# A nanobody against the helical face of a RelE/ParE family toxin

A glutamate on a helix, with leucines and a tryptophan nearby, was the most distinctive residue of this site. It belonged to a type II toxin-antitoxin system RelE/ParE family toxin from Methylocystis sp. MJC1, and the binder was a 118-residue nanobody. Every structure and binding effect described here was computed, and none was measured.

Target sequence: MSDHKLRLFWSPESEADLLDIWGEGARRFSTEIADTHLRDIHAAANRLIEHPFLSRQRDELRPGVRSIVVYPTVLFCRVAVDAVEVVRVLDGRRDLPTVFSTES

Starting nanobody: EVQLVESGGGLVQPGGSLRLSCAASDYSISDFTVGWYRQAPGKGREFVAAISRLGGTKYADSVKGRFTISRDNSKNTVYLQMNSLRAEDTAVYYCAALDTDDGFKAYWGQGTQVTVSS

The predicted pose of the binder on its target:
């Protein structure tokens, strides 16, 4: 399995999510804490390109969506033939069904 | 290290317009995903608009149809055109830039004040 590796892509929405998470963490706590959380999110995403089935299937939110927790956030992705595409990164205490039902 | 500089803030009457600018020192800003955020006194920082490296745009619902984010590569600048301004748009506006290719680095400007009042 070491010679089969998916590419990692971040959707525009997920990049906006990352900026928002980072900015709120920097404001509330510190840039150091915010940077650490951003690195933790990135590390989780990289584990998914090695082991995509670590993510949990979340078809109830949107067909084909999977998730992995990076407390307190949840990374949402799709696994395509050649890539893991991160579609959202959201605070896990939000009303997730409502968020996905209003998003495209 | 990337340094972001916002400009173009000021005092404007309701219904007026302003154009904010975000520039990066010594780097091509077109290589980043860039967002605009705002923070009113006593409130949390809120997403306003973003432009991806490939030019895709996203807007907060509260500004759709009034604000436009864009790039001008000849000036190494990302703009936020704000039309039909309202009192609730009063805030400090910050640009932020994100590099998702390597290291996951984010950068924050110092902010520019926008005040909408009679």
């Amino acid at each position: 399995m070491s010679d089969h590796k998916l590419r990692l892509f971040w959707s525009p929405e997920s990049e906006a999510d990352l900026l928002d998470i980072w900015g709120e963490g920097a404001r509330r706590f510190s840039t150091e804490i915010a940077d650490t959380h951003l690195r933790d999110i990135h590390a989780a995403a990289n584990r998914l390109i090695e082991h995509p089935f670590l993510s949990r299937q979340r078809d109830e939110l949107r067909p084909g969506v999977r998730s992995i927790v990076v407390y307190p956030t949840v990374l949402f992705c799709r696994v395509a033939v050649d890539a893991v595409e991160v579609v959202r990164v959201l605070d896990g205490r939000r009303d997730l069904p409502t968020v996905f039902s209003t998003e495209s | 290290e990337v340094q972001l500089v916002e400009s173009g803030g000021g005092l404007v009457q309701p219904g007026g317009s302003l154009r904010l600018s975000c520039a990066a020192s010594d780097y091509s800003i077109s290589d980043f995903t860039v967002g605009w955020y705002r923070q009113a006194p006593g409130k949390g920082r809120e997403f306003v608009a973003a432009i991806s490296r490939l030019g895709g745009t996203k807007y907060a619902d509260s500004v759709k149809g009034r604000f436009t984010i864009s790039r001008d590569n000849s000036k190494n600048t990302v703009y936020l055109q704000m039309n039909s301004l309202r009192a609730e748009d009063t805030a400090v506006y910050y640009c932020a830039a994100l590099d998702t290719d390597d290291g996951f680095k984010a950068y924050w400007g110092q902010g520019t004040q926008v005040t909408v009042s009679s």

Residues were numbered sequentially along each chain, without an antibody numbering scheme. In the starting model, the target's glutamate, E15, formed hydrogen bonds with the nanobody's T33 and T100 and a salt bridge with its R53. CDR3 covered the target's W10, L18, L19 and W22, while framework residues lay along the helix from A16 to G23. Each mutant carried one replacement in the nanobody and was compared with the incumbent, the best design up to that point.

## CDR3 and CDR2 along the target helix

L98→T, in CDR3, was predicted to be strongly deleterious. The leucine had rested against the target's E15, L18 and L19, and the mutant could not be placed on the target with confidence. Threonine is shorter and partly polar, so it probably covered those leucines poorly.

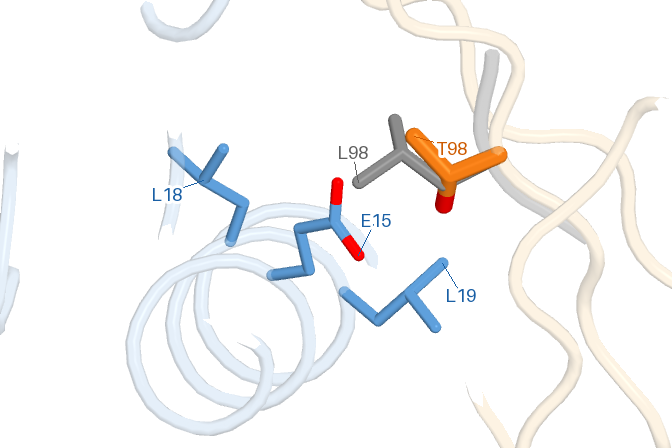
L98→T laid onto the earlier pose near target E15, L18 and L19, with the old side chain gray, the new one orange and target residues blue. Here and below, any dashes link polar atoms that lie close in one sampled model; the text follows the consensus of the predictions, so the two can differ.

F104→T, also in CDR3, was expected to reduce affinity. The phenyl ring had sat among the target's W10, L18, L38 and H42, a largely nonpolar pocket. No reliable binding mode emerged with threonine, which was presumably too small to fill that space.

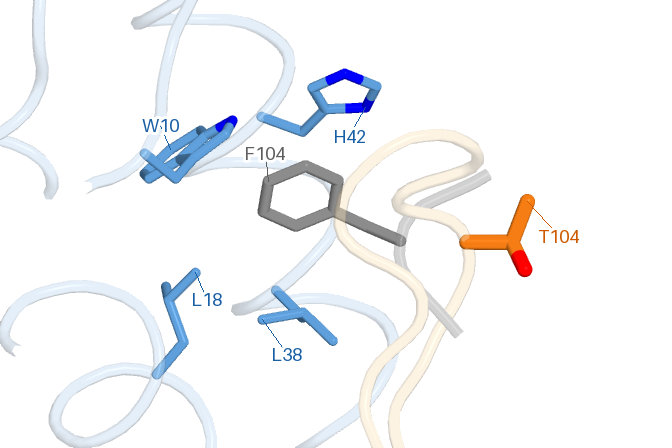
F104→T laid onto the earlier pose, with target W10, L18, L38 and H42.

With L98→A, the nanobody was predicted to bind much more weakly, and its placement was uncertain. Alanine is nonpolar but cannot reach as far as leucine toward the target's L18 and L19. Together with the threonine result, this suggested that the position needed hydrophobic bulk.

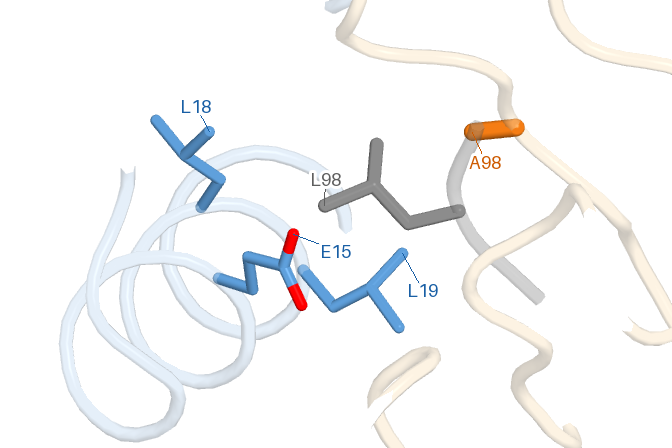
L98→A, with target E15, L18 and L19.

The CDR2 replacement S52→D was predicted to be deleterious. Serine had touched the target's P12, whereas the aspartate mutant yielded no trustworthy complex. A carboxylate may have been unwelcome beside a proline ring and near the target's acidic E15.

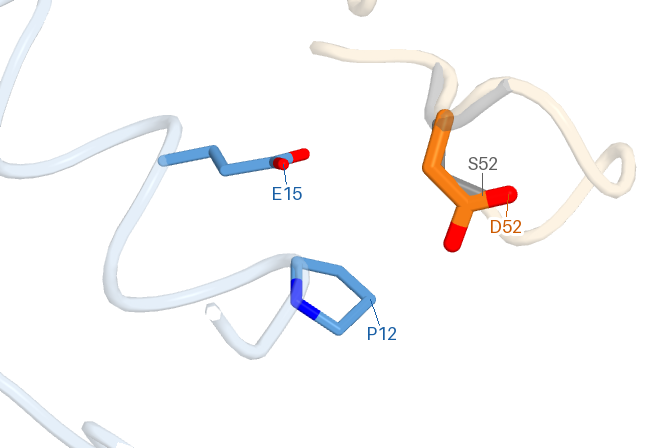
S52→D laid onto the earlier pose, with target P12 and E15.

D101→E, in CDR3, was expected to enhance affinity, and this mutant became the incumbent. The side chain kept its charge and grew by a methylene group. Neither residue made a lasting contact with the target, so the contacts did not explain the gain.

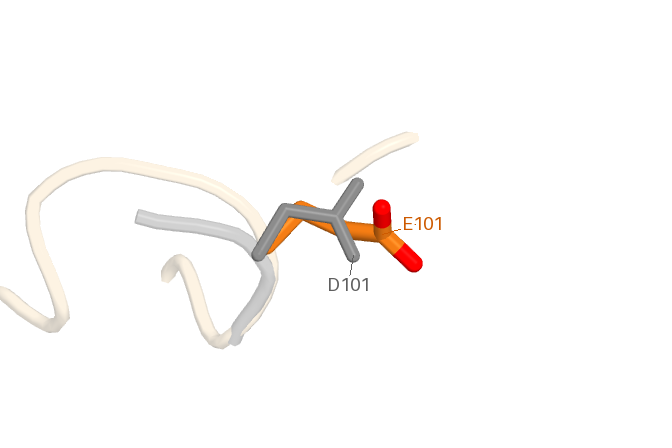
D101→E, with no target residue close enough to be drawn.

For F104→H, the prediction was a large reduction in affinity. The phenylalanine's contacts with the target's W10, L18, L38 and H42 gave way to an uncertain complex. Histidine is aromatic but smaller and more polar, which suggested that a ring alone did not satisfy this pocket.

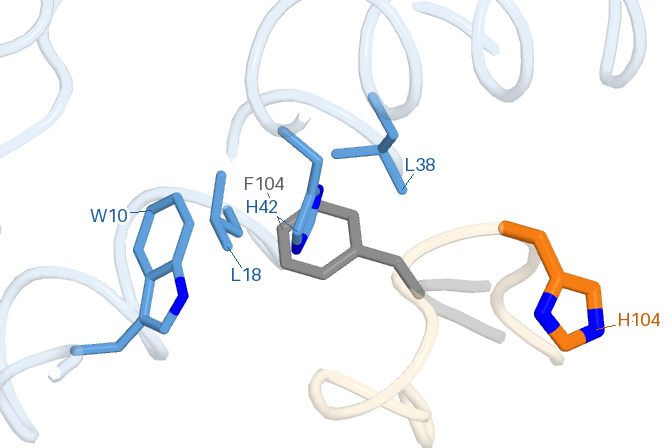
F104→H, with target W10, L18, L38 and H42.

## CDR2 and the target's charged residues

The K58→L mutant was predicted to bind more weakly. In the incumbent, this CDR2 lysine only grazed the target's A16, and leucine found no consistent partner. The target's D17 and D20 lay along the same helix, so the lost positive charge may have mattered more than that faint contact implied.

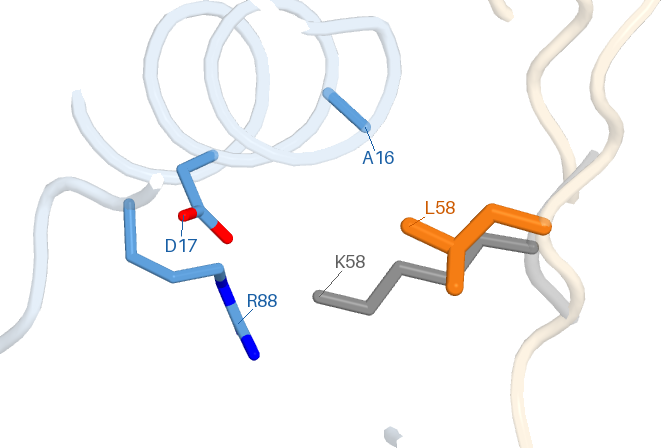
K58→L, with target A16, D17 and R88.

Reversing the charge with K58→D was likewise predicted to be deleterious. Aspartate lost the light touch on the target's A16, although the nanobody's Y37 gained contact with the target's D20. The starting model had placed the lysine near the target's like-charged R88, but both results were consistent with the neighboring acids counting for more.

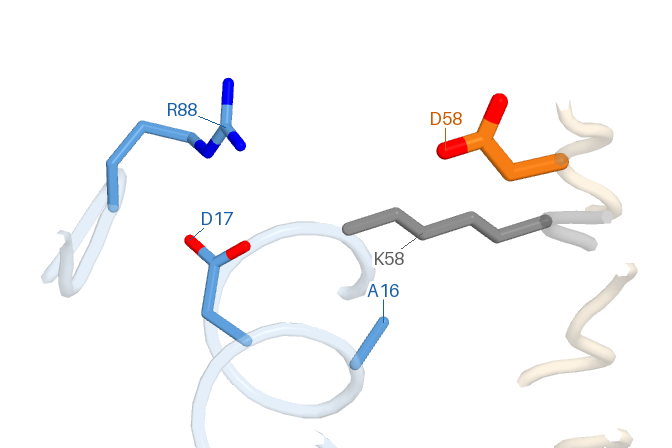
K58→D, with target A16, D17 and R88.

R53→S was expected to reduce affinity. The CDR2 arginine had formed a salt bridge with the target's E15, while serine made no stable contact. Losing both the reach and the charge needed for that pairing was the likely cause.

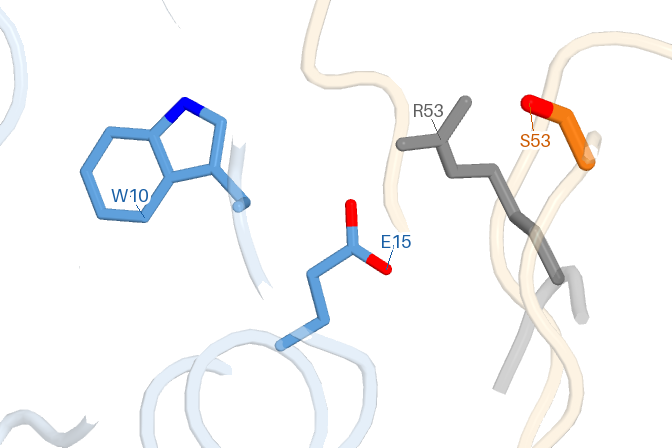
R53→S, with target W10 and E15.

## CDR3 around the target's W10 and L18

Weaker binding was predicted for F104→I. Isoleucine still met the target's W10, L18, L38 and H42, so the identity of the partners did not account for the loss. A compact, branched side chain probably fitted them less closely than a broad, flat ring.

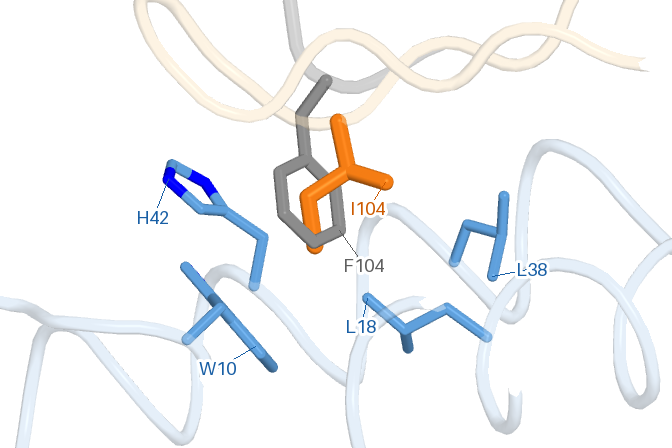
F104→I, with target W10, L18, L38 and H42.

T100→N was predicted to be highly deleterious. The threonine had leaned on the target's W10 and hydrogen-bonded to E15, and the mutant had no dependable placement. Asparagine can also donate hydrogen bonds, but its different geometry and lack of a methyl group may have kept it from serving both partners.

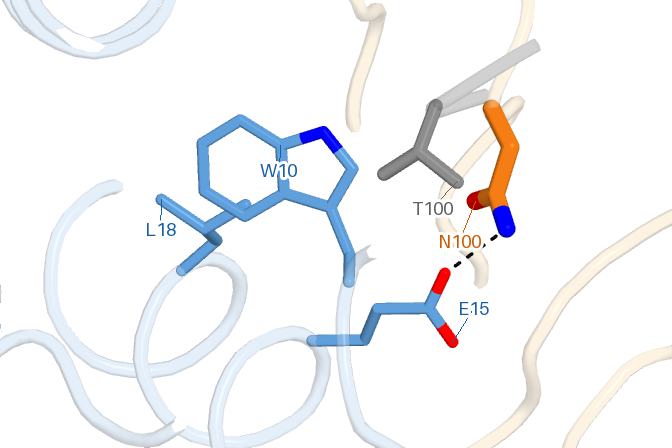
T100→N, with target W10, E15 and L18.

The F104→M replacement was expected to reduce affinity. Like isoleucine, methionine retained contact with the target's W10, L18, L38 and H42. Hydrophobicity thus seemed enough to preserve the binding mode, though a flexible chain apparently could not match the rigid phenyl ring.

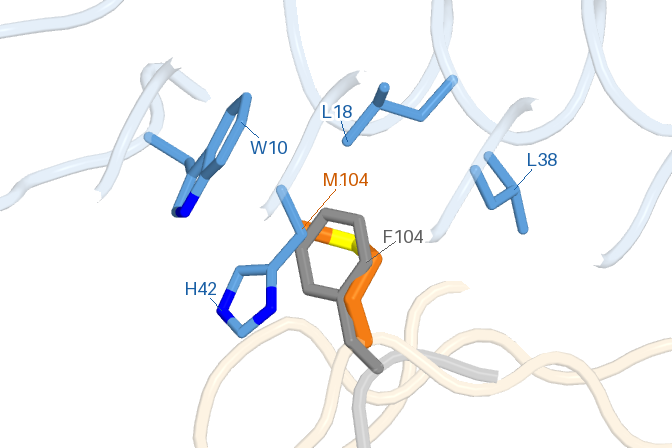
F104→M, with target W10, L18, L38 and H42.

## The interface rim and the pocket beside it

In CDR1, V34→M was predicted to be deleterious. Both side chains only brushed the target's L19. Elsewhere, the nanobody's F47 gained contact with the target's D20, and its A50 and K58 with A16. These additions did not explain the loss; the longer side chain may have disturbed the nanobody's own packing.

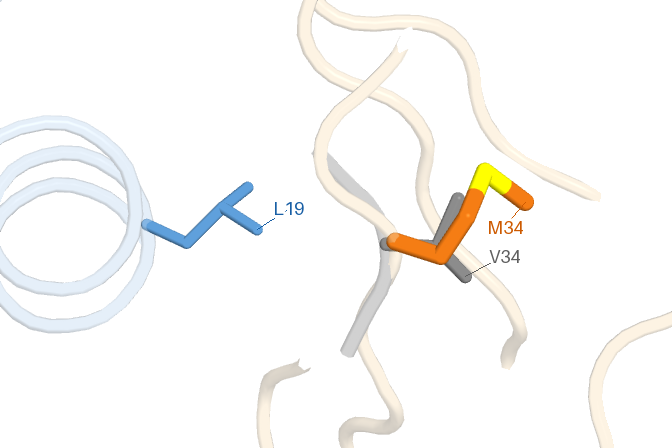
V34→M, with target L19.

The Y107→K mutant was predicted to bind far more weakly. This CDR3 tyrosine had made only glancing contact with the target's W22, yet lysine left the whole complex uncertain. So slight a contact hardly explained the effect, and the ring may instead have supported the loop's shape.

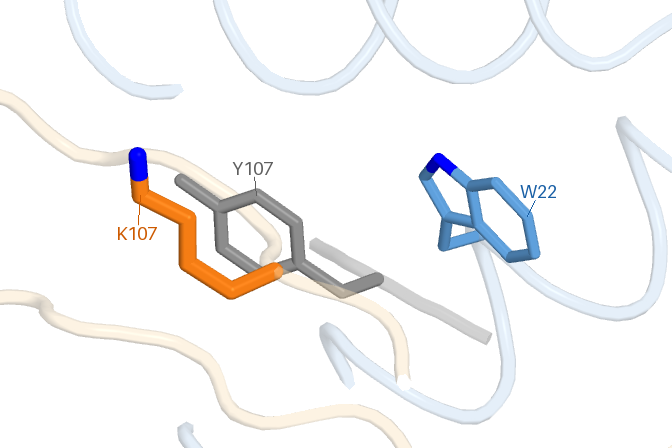
Y107→K, with target W22.

A large loss of affinity was expected from S52→R. Arginine remained against the target's P12, as serine had, and gained no salt bridge to E15. Since aspartate had also fared poorly, this CDR2 position seemed ill suited to added bulk carrying either charge.

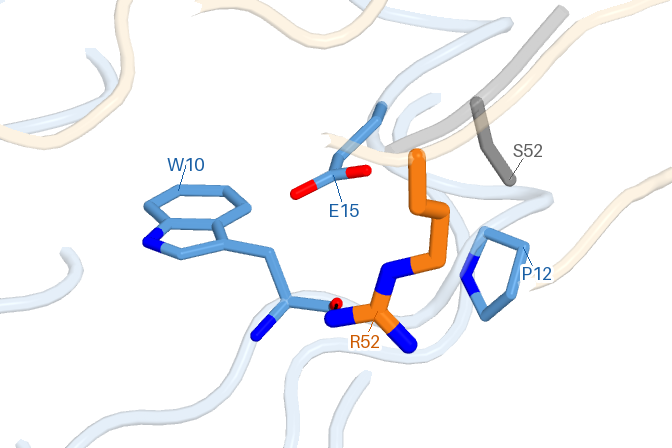
S52→R, with target W10, P12 and E15.

K105→W, in CDR3, was predicted to be severely deleterious. Lysine had lain at the fringe of the target's D35 and L38, and the tryptophan mutant could not be positioned reliably. Those marginal contacts left the cause unclear, although lost attraction to D35 or crowding by the indole was plausible.

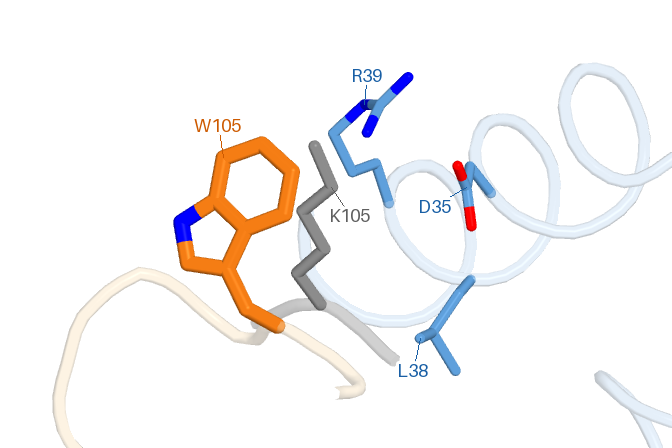
K105→W, with target D35, L38 and R39.

Adding a hydroxyl through F104→Y was expected to reduce affinity. Tyrosine kept the target's H42 and met R39, but lost W10, L18 and L38. The nanobody's T100 also lost its hydrogen bond to the target's E15, while its K58 settled against A16. The polar tip probably drew the ring out of the hydrophobic pocket.

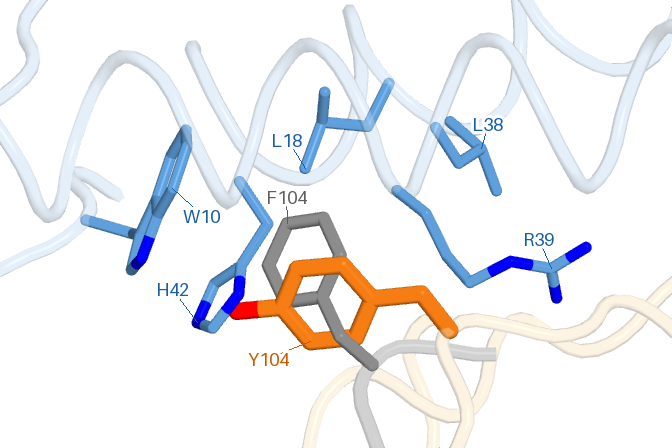
F104→Y, with target W10, L18, L38, R39 and H42.

## Beside the target's P12 and W22

The S52→T mutant was predicted to bind more tightly and became the incumbent, with D101→E retained. Threonine touched the target's P12 just as serine had. Its extra methyl group plausibly improved the fit against the proline ring without the charge that aspartate and arginine had brought.

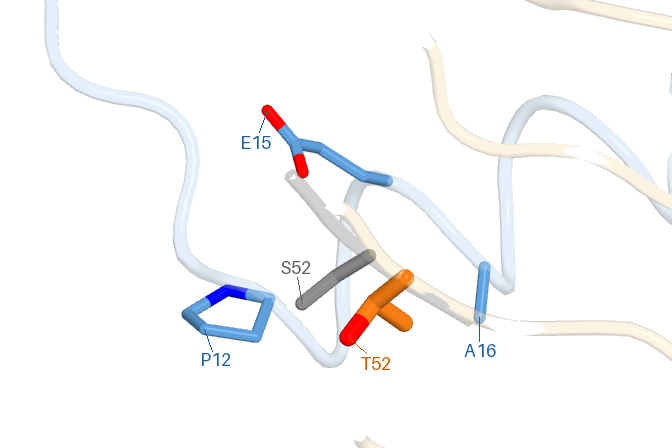
S52→T, with target P12, E15 and A16.

A106→L, in CDR3, was predicted to be strongly beneficial and was carried forward. Like alanine, leucine lay against the target's W22, but it offered the indole more nonpolar surface. The nanobody's Y37 gained contact with the target's L19 and W22, and its R45 with W22, while its L98 lost the target's L38 and its W108 lost G23. The gain probably reflected a closer enclosure of W22 by CDR3 and framework together.

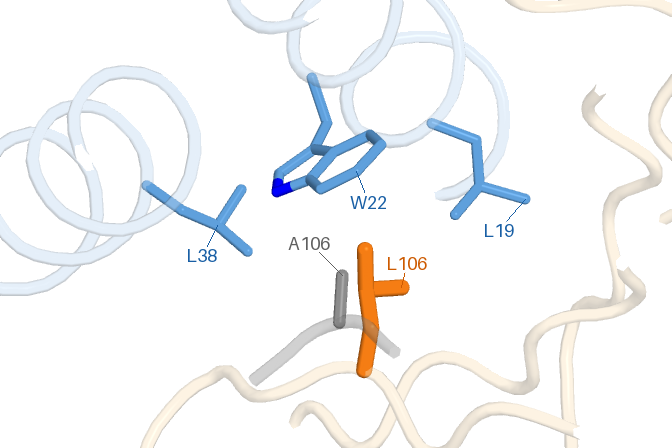
A106→L, with target L19, W22 and L38.

## The assembled interface

The best design combined S52→T + D101→E + A106→L. It was predicted to bind far more tightly than the starting nanobody, and its interface was modelled with confidence.

Final nanobody: EVQLVESGGGLVQPGGSLRLSCAASDYSISDFTVGWYRQAPGKGREFVAAITRLGGTKYADSVKGRFTISRDNSKNTVYLQMNSLRAEDTAVYYCAALDTEDGFKLYWGQGTQVTVSS

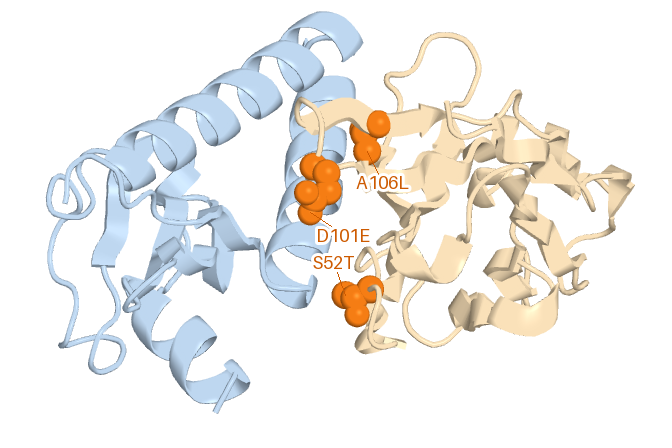
The whole final complex, with the target pale blue, the nanobody pale orange and the side chains that differ from the start as orange spheres.

## What this target wants from a binder

The predictions favored hydrophobic coverage of the target's helical face. Leucine suited binder position 98, over the target's L18 and L19, and phenylalanine suited position 104, among W10, L18, L38 and H42. The one large gain came from leucine at position 106, against the target's W22, which the framework residues Y37, R45 and W108 also touched.

The target's E15 was best served by keeping the binder's R53 for the salt bridge and T100 for a hydrogen bond; T33 supplied another but was never varied. Small, uncharged threonine was preferred at position 52, beside the target's P12. Lysine was preferred at position 58, and in the final model it formed salt bridges with the target's D17 and D20. Glutamate at position 101 was favored for reasons the contacts did not reveal.

The predictions argued against shrinking the binder's L98, swapping F104 for a more polar or non-aromatic residue, charging position 52 or removing the positive charge at 53 or 58. They also favored keeping V34, K105 and Y107, whose replacements were costly even though these residues scarcely met the target.